User: The target is a phage gp36-like protein from Sporomusaceae, or possibly one domain of it, and the binder is a nanobody. Where do they meet?

Target: MIYCFIDDIRDELLKKLVTEDDLQEAGNEIDDLARSLNVNPAKIPNPAPNTVKKLAAALTLTITARNSSLMNASGDGEDAYEKKRQVWAKEVDRLSRMITPELLLGGNPPEKRRFPMTVEMKRA

Starting nanobody: QVQLVESGGGLVQAGGSLRLSCAASGSIISTGLTGWYRQAPGKQRELVAAILSNGNIQYADSVKGRFTLSRDNAKNTVYLQMNSLKPEDTAVYYCNVQRRSSYWGQGTQVTVSS

The two are predicted to dock like this:
Amino acid sequence: MIYCFIDDIRDELLKKLVTEDDLQEAGNEIDDLARSLNVNPAKIPNPAPNTVKKLAAALTLTITARNSSLMNASGDGEDAYEKKRQVWAKEVDRLSRMITPELLLGGNPPEKRRFPMTVEMKRA
Amino acid sequence: QVQLVESGGGLVQAGGSLRLSCAASGSIISTGLTGWYRQAPGKQRELVAAILSNGNIQYADSVKGRFTLSRDNAKNTVYLQMNSLKPEDTAVYYCNVQRRSSYWGQGTQVTVSS
């Protein structure tokens, strides 16, 4: 599933290098994140919730920057793509921590306790 | 220069149908991520439907089963068949192609009366 499109992207250097494969790989990572939280990716709304779209954009830019840095390994330049990859990877980390099952499904923050339950963790 | 020209909008009663067309100057439709967006007054522009280069089509949940996106590469045109129209579908509809840059048409108004 693609959760963001090129028009959602705000990094002008990397935007010109984004491919559809990059968008799809980012979507696959969001699907994997959803499964790790016991959410069926098919239940994620389309359009996706705004935080999910932002995460998809940051993932895309991380992927694009990684691919562009690898292609530029013997080229000219100061490794600007690796610097951008690091910036967007930090944003991915930040946004990924915000993702909950309710947020993936477009719902409000849960009213019930969101802290890990000791009993549940010990059962695992 | 890439130009996108939408047509087929208009006024229709709820339950009716319209077919939108988007013609491009050049072969951009077959080589880009192509689709339709819509924007209602006071709302953000939202994706309606997009066709990927592998032929897969993604629809917004609000239109799934009612709208059909198709592409005619020979005519460099993409179509949106809109059936079972609802007042909530009232918006300006924009053709969009995304290939390194984003290309937009001027928009075509669709108004669905109850």
């Amino acid at each position: 599933m693609i959760y963001c499109f090129i028009d959602d992207i705000r990094d002008e250097l990397l935007k010109k290098l984004v491919t559809e494969d990059d968008l799809q790989e980012a979507g696959n990572e969001i699907d994997d994140l959803a499964r790790s939280l016991n959410v069926n990716p098919a239940k994620i709304p389309n359009p996706a919730p705004n935080t999910v779209k932002k995460l998809a954009a940051a993932l895309t830019l991380t992927i694009t920057a990684r691919n562009s840095s690898l292609m530029n390994a013997s080229g000219d330049g100061e490794d600007a793509y690796e610097k951008k990859r690091q910036v967007w990877a930090k944003e991915v980390d930040r946004l990924s921590r915000m993702i909950t099952p309710e947020l993936l499904l477009g719902g409000n923050p849960p009213e019930k306790r969101r802290f890990p339950m000791t009993v549940e963790m010990k059962r695992a | 220069q890439v130009q996108l020209v939408e047509s087929g909008g208009g006024l229709v009663q709820a339950g009716g149908s319209l077919r939108l067309s988007c013609a491009a100057s050049g072969s951009i439709i077959s080589t880009g991520l192509t689709g339709w967006y819509r924007q209602a007054p006071g709302k953000q522009r939202e994706l309606v439907a997009a066709i990927l280069s592998n032929g897969n089509i993604q629809y917004a949940d609000s239109v799934k089963g009612r709208f059909t996106l198709s592409r005619d590469n020979a005519k460099n045109t993409v179509y949106l068949q809109m059936n079972s129209l609802k007042p909530e579908d009232t918006a300006v509809y924009y053709c969009n192609v995304q290939r390194r840059s984003s290309y937009w048409g001027q928009g075509t108004q669709v108004t669905v009366s109850s």

Advisor: The site spans loops and helices of the target. Binder Leu33, Leu47 and Ala50 gather around target Phe5, while binder Leu52 and Gln58 lie against target Ile2. Hydrogen bonds link the nanobody to target Ile2, Ile6, Asp7, Glu20 and Asn46. Numbering is sequential along each chain, with no antibody scheme applied. All structures and binding effects here are computed predictions, not measurements.

User: What does Ser53Lys/Gln58Leu/Tyr59Ser in CDR2 do?

Advisor: Predicted binding is greatly reduced against the start. Originally, binder Ser53 hydrogen-bonds to target Glu20, Gln58 to the backbone of target Ile2, and the backbone of Tyr59 to target Asn46. The variant cannot be placed reliably, so its new contacts are unknown.

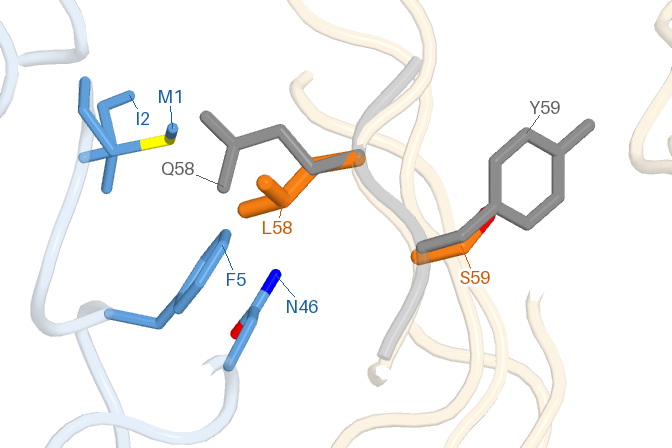
Gln58Leu/Tyr59Ser, with old side chains in gray, new ones in orange, and target Met1, Ile2, Phe5 and Asn46 in blue. The close-ups each come from a single predicted structure, whose polar contacts are dashed; the text counts only contacts that most of the models share.

User: And Gln58Leu alone?

Advisor: Computed binding again goes down sharply, with no dependable bound arrangement. Leucine is hydrophobic like target Ile2, but lacks the amide that lets glutamine bond to that residue's backbone, which may explain the loss.

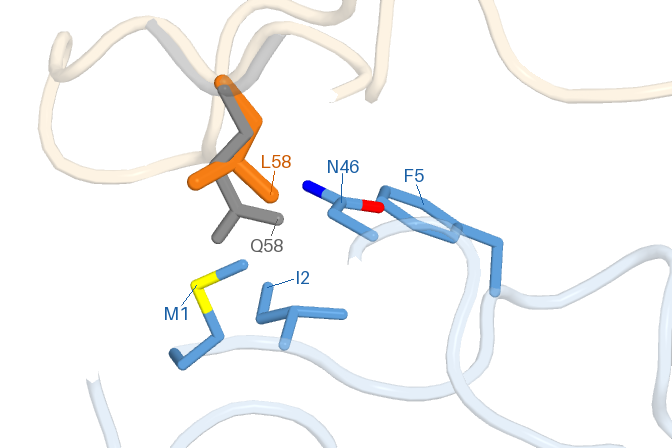
Gln58Leu overlaid on the earlier design's pose, near target Met1, Ile2, Phe5 and Asn46.

User: What about Gln98Tyr in CDR3?

Advisor: The predicted effect is strongly negative, so the start remains the running best. Binder Gln98 rests on target Ile6 and hydrogen-bonds to the target backbone at Ile6 and Asp7. The variant's placement is uncertain, but a bulky ring probably cannot reproduce the slender amide's bonding geometry.

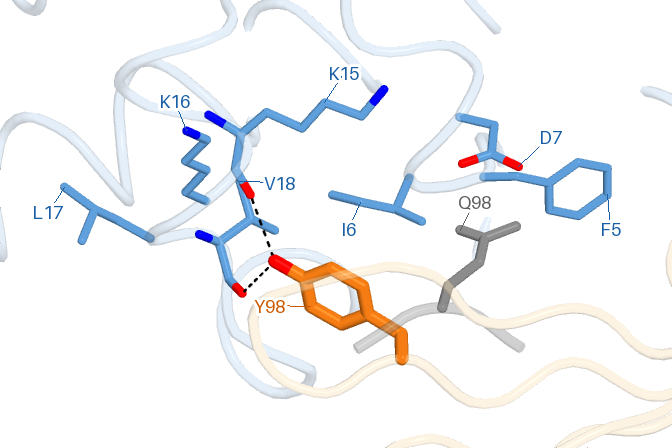
Gln98Tyr beside target Phe5, Ile6, Asp7 and Lys16.

User: How does Ala50Pro in CDR2 fare?

Advisor: Predicted affinity is much higher, and this becomes the running best. Proline sits against target Phe5, as alanine does. Elsewhere, binder Leu33 gains contact with target Glu20, and the backbone of binder Gln58 bonds to target Asn46. The compact ring may fit Phe5 more snugly while restraining the start of CDR2 in a useful shape.

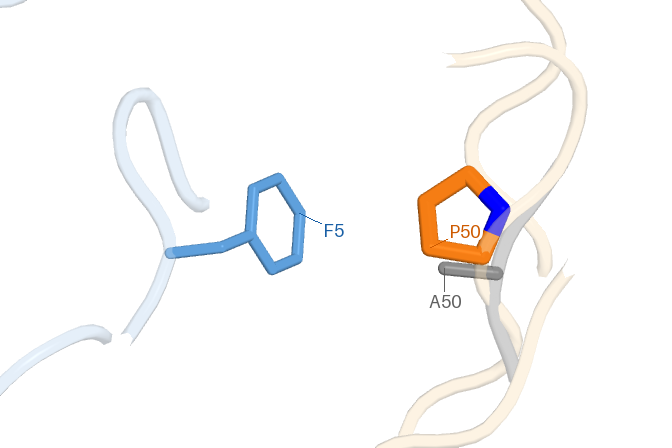
Ala50Pro next to target Phe5.

User: With Pro50 carried forward, what does Leu52Lys/Gln58Ser/Gln98Arg give?

Advisor: Predicted binding is far below the running best. Binder Leu52 and Gln58 both cover target Ile2, and binder Gln98 bonds to the target backbone at Ile6 and Asp7. Long, charged side chains and a shortened one plausibly disrupt both patches, but no trustworthy pose emerges to show how.

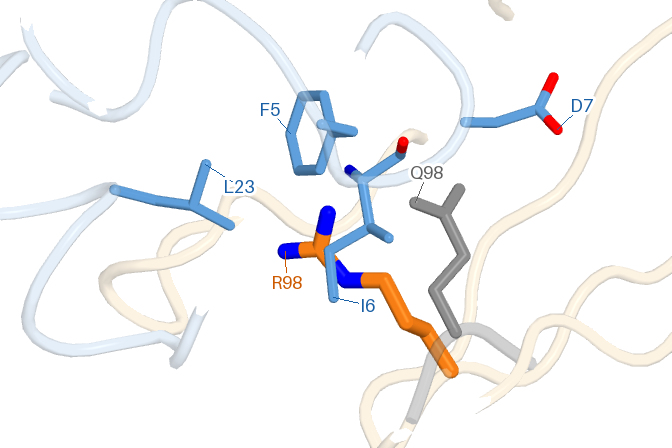
Gln98Arg superimposed on the earlier design's pose, with target Phe5, Ile6, Asp7 and Leu23.

User: What happens with Ser53Gly/Arg100Leu/Ser102Arg, across CDR2 and CDR3?

Advisor: Computed binding goes down steeply, and the nanobody has no clear placement. The substitutions remove the serine hydroxyls that bond to target Glu20 and Asp7, a likely cost. Binder Arg100 only grazes target Ile6, Lys15 and Lys16, though its share of the result cannot be separated.

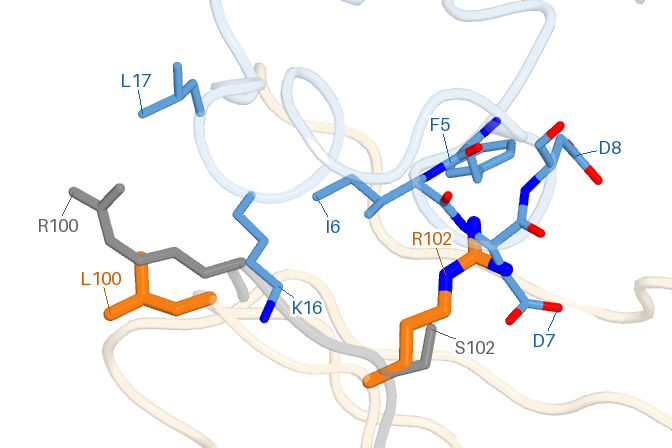
Arg100Leu/Ser102Arg overlaid on the earlier design's pose, near target Ile6, Asp7 and Lys16.

User: And Arg100His by itself?

Advisor: Predicted binding is essentially unchanged, so the running best keeps arginine. Histidine brushes target Lys15 and Lys16 as lightly as arginine does, suggesting that this position contributes little here.

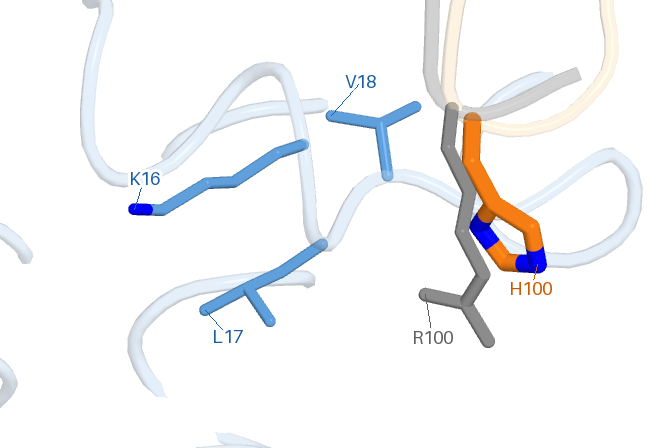
Arg100His beside target Lys16, Leu17 and Val18.

User: What does Leu52Phe/Tyr59Leu/Ser102Asp do?

Advisor: It has a large negative predicted effect. Binder Phe52 extends leucine's contact with target Ile2 to Phe5 and Glu20, and binder Leu33 gains a backbone bond to that glutamate. Binder Leu59 keeps the backbone bond to target Asn46. However, binder Asp102 loses serine's hydrogen bond to target Asp7. Repulsion between the acids could outweigh the added contacts, although no substitution is isolated.

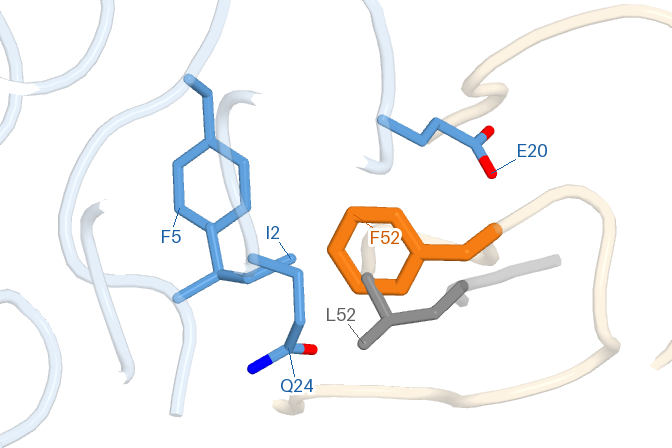
Leu52Phe among target Ile2, Phe5, Glu20 and Gln24.

User: How about Gln58Tyr?

Advisor: Predicted affinity is lower, and the running best stands. Tyrosine retains contact with target Ile2 and the backbone bond to target Asn46, and reaches target Phe5. It gives up glutamine's contact with target Met1 and hydrogen bond to the Ile2 backbone, perhaps a poor trade. Target Glu20 also shifts its contact from binder Leu33 to binder Leu52.

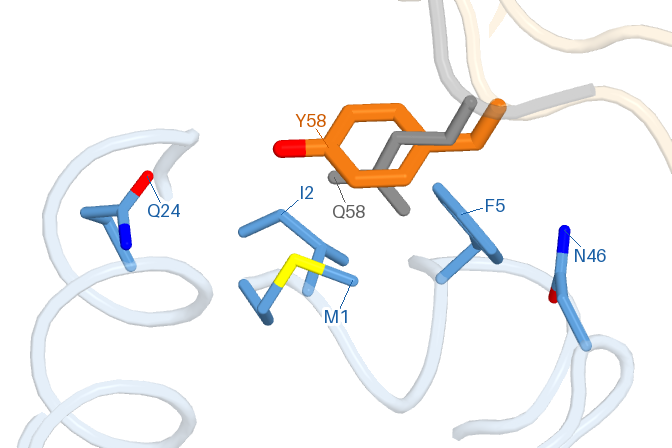
Gln58Tyr with target Met1, Ile2, Phe5 and Asn46.

User: What comes of Leu33Ile in CDR1?

Advisor: Predicted binding is improved, and Ile33 joins Pro50 in the running best. Both isomers touch target Phe5 and Glu20, so the contacts do not explain the gain. Isoleucine branches closer to the backbone and may simply fit better.

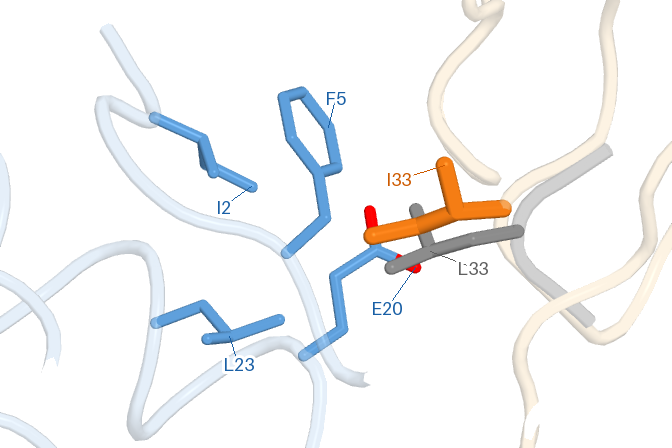
Leu33Ile near target Ile2, Phe5, Glu20 and Leu23.

User: And Gly32Asn/Leu52Ala/Ser53Ala, across CDR1 and CDR2?

Advisor: Computed binding goes down a long way. Binder Asn32, like glycine, hardly reaches target Glu20. Binder Ala52 loses leucine's contact with target Ile2, and binder Gln58 stops packing there too. Binder Ala53 keeps the backbone bond to target Glu20 but has no hydroxyl to reinforce it. Trimming CDR2 thus seems to cost both hydrophobic and polar contact.

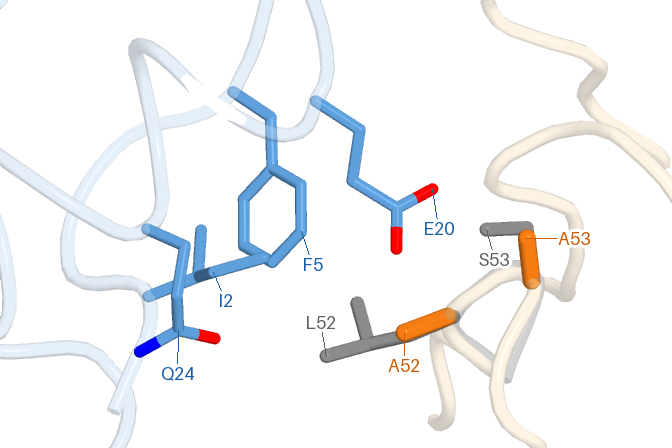
Leu52Ala/Ser53Ala facing target Ile2, Phe5, Glu20 and Gln24.

User: What is the effect of Ile33Phe?

Advisor: Predicted affinity is much lower. Phenylalanine still meets target Phe5 but loses isoleucine's contact with target Glu20. Since leucine and isoleucine each reach both, the space appears to suit a branched aliphatic chain better than a broad, flat ring.

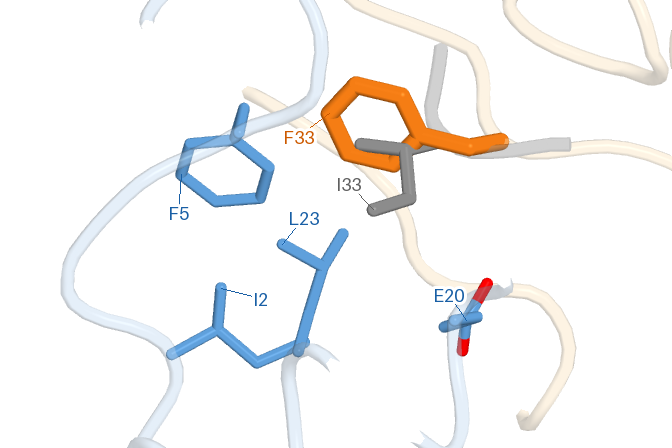
Ile33Phe near target Ile2, Phe5, Glu20 and Leu23.

User: What about Gln58Tyr/Arg100His/Ser101Asp?

Advisor: The predicted effect is positive, and all three substitutions enter the running best. Where binder Ser101 has no stable contact, Asp101 forms a salt bridge with target Lys16. Binder His100 replaces arginine's glancing touch with a hydrogen bond to that lysine's backbone. Binder Tyr58 loses the bond to the target Ile2 backbone but covers target Met1, Ile2 and Phe5. Binder Ile33 also gains target Ile6, and binder Leu52 gains target Phe5 and Glu20.

Alone, Gln58Tyr reduces predicted binding and Arg100His is neutral, so the salt bridge is an attractive explanation. Yet Ser101Asp never appears alone, and those earlier variants lack Ile33, so the credit belongs to the combination.

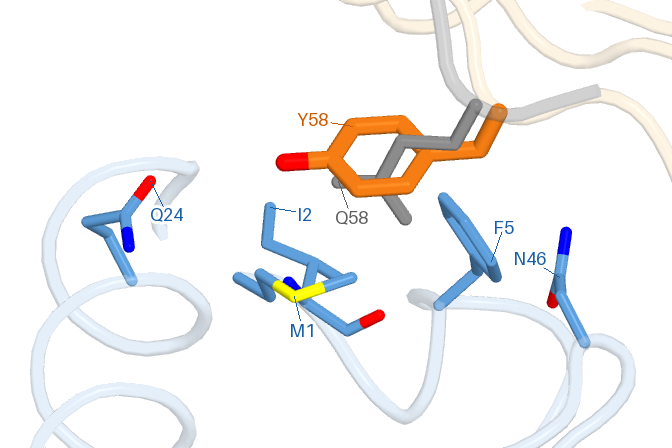
Gln58Tyr within the combined variant, beside target Met1, Ile2, Phe5 and Asn46.

User: From there, what does Leu52Ile change?

Advisor: Computed binding stays about level, and leucine is retained. Isoleucine holds on to target Ile2 but not Phe5 or Glu20, which suggests that Ile2 is this position's important partner.

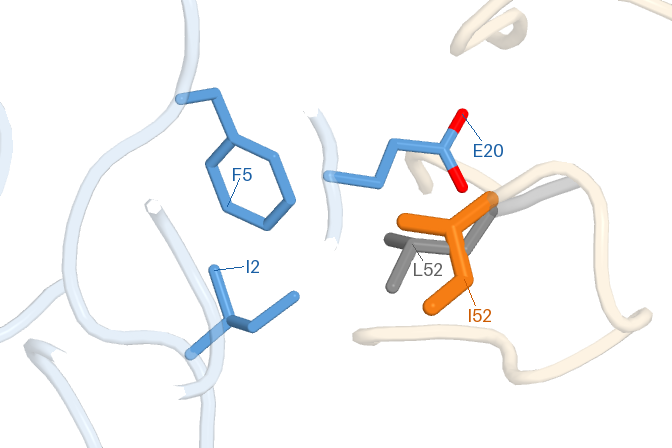
Leu52Ile with target Ile2, Phe5 and Glu20.

User: How does Ser53Gly/Tyr58Phe/Tyr59Glu compare?

Advisor: Predicted binding is heavily reduced, with no reliable pose to inspect. Glycine removes the hydroxyl that bonds to target Glu20 and may loosen CDR2. Binder Tyr58 and Tyr59 bond to target Asn46 through their backbones, which new side chains could disturb indirectly. The individual contributions remain unresolved.

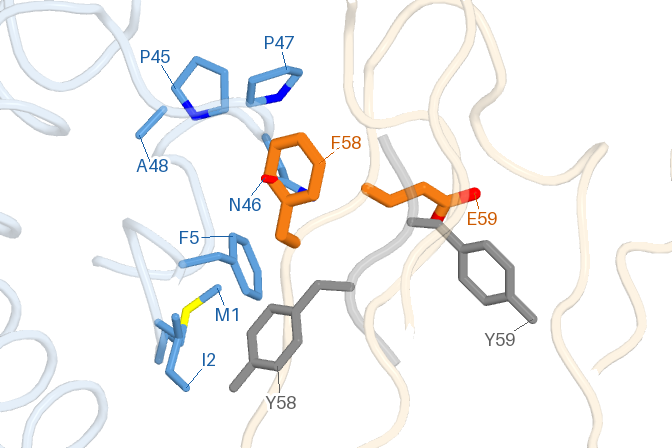
Tyr58Phe/Tyr59Glu superimposed on the earlier design's pose, near target Met1, Ile2, Phe5, Pro45 and Asn46.

User: What does Pro50Phe do?

Advisor: The predicted effect is strongly negative. Phenylalanine keeps proline's contact with target Phe5, but binder Leu52 loses that residue, binder Tyr58 its backbone bond to target Asn46, and binder Asp61 its contact with target Pro45. The larger ring probably pushes the interface out of register, and a new salt bridge from binder Arg45 to target Asp7 does not compensate.

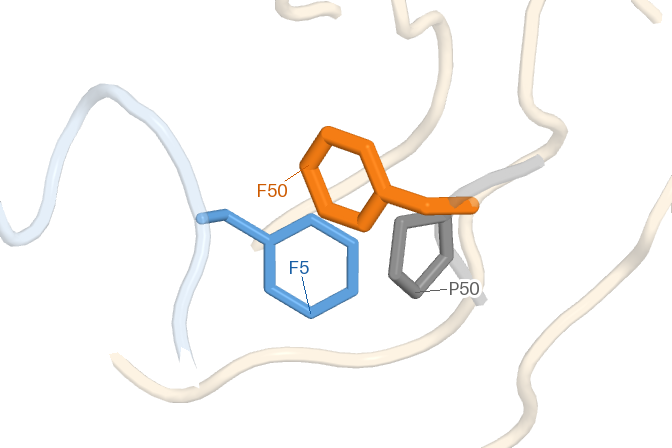
Pro50Phe next to target Phe5.

User: And Pro50Trp?

Advisor: Predicted affinity is far lower here too. Tryptophan reaches beyond target Phe5 to Met1 and Asn46, but binder Leu52 and Tyr58 come away from target Phe5, and binder Ile33 from target Ile6. Extra bulk again seems to displace useful contacts.

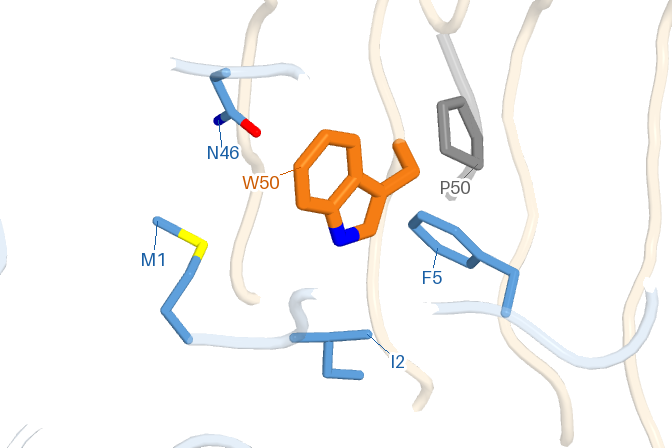
Pro50Trp among target Met1, Ile2, Phe5 and Asn46.

User: Which design is best overall?

Advisor: It carries Leu33Ile/Ala50Pro/Gln58Tyr/Arg100His/Ser101Asp. Its interface is modelled with confidence, and predicted binding is greatly improved over the start.

Final nanobody: QVQLVESGGGLVQAGGSLRLSCAASGSIISTGITGWYRQAPGKQRELVAPILSNGNIYYADSVKGRFTLSRDNAKNTVYLQMNSLKPEDTAVYYCNVQRHDSYWGQGTQVTVSS

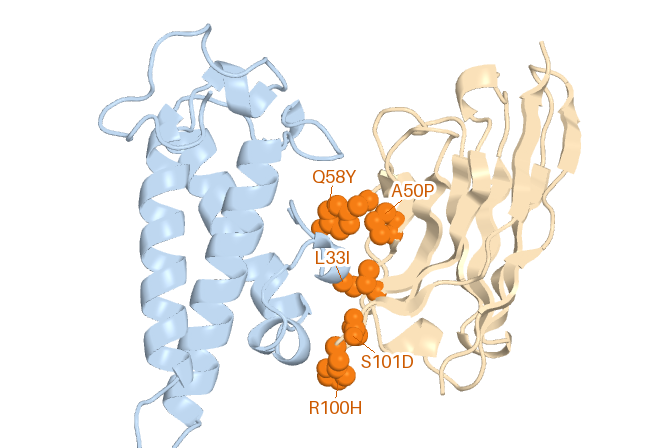
The whole final complex, with the target in pale blue, the binder in pale orange, and side chains that differ from the start as orange spheres.

User: So what does this target want from a binder?

Advisor: The predictions favor a closely fitted hydrophobic surface around target Ile2 and Phe5. The binder supplies it with compact proline at 50, isoleucine at 33 and leucine or isoleucine at 52, supported by framework Leu47.

Around that core, they favor keeping polar partners: binder Ser53 for target Glu20, binder Gln98 for the target backbone at Ile6 and Asp7, and binder Ser102 for target Asp7. Binder positions 58, 59 and 61 hold target Asn46, largely through backbone bonds. Tyrosine at 58 is favored only in combination, where binder His100 and acidic Asp101 engage target Lys16.

In the binder, the predictions argue against aromatic bulk at 33, 50 or 98, and against leucine at 58. Every variant replacing Ser53, Tyr59 or Ser102 also fares poorly, though always alongside other substitutions, so that warning is less certain.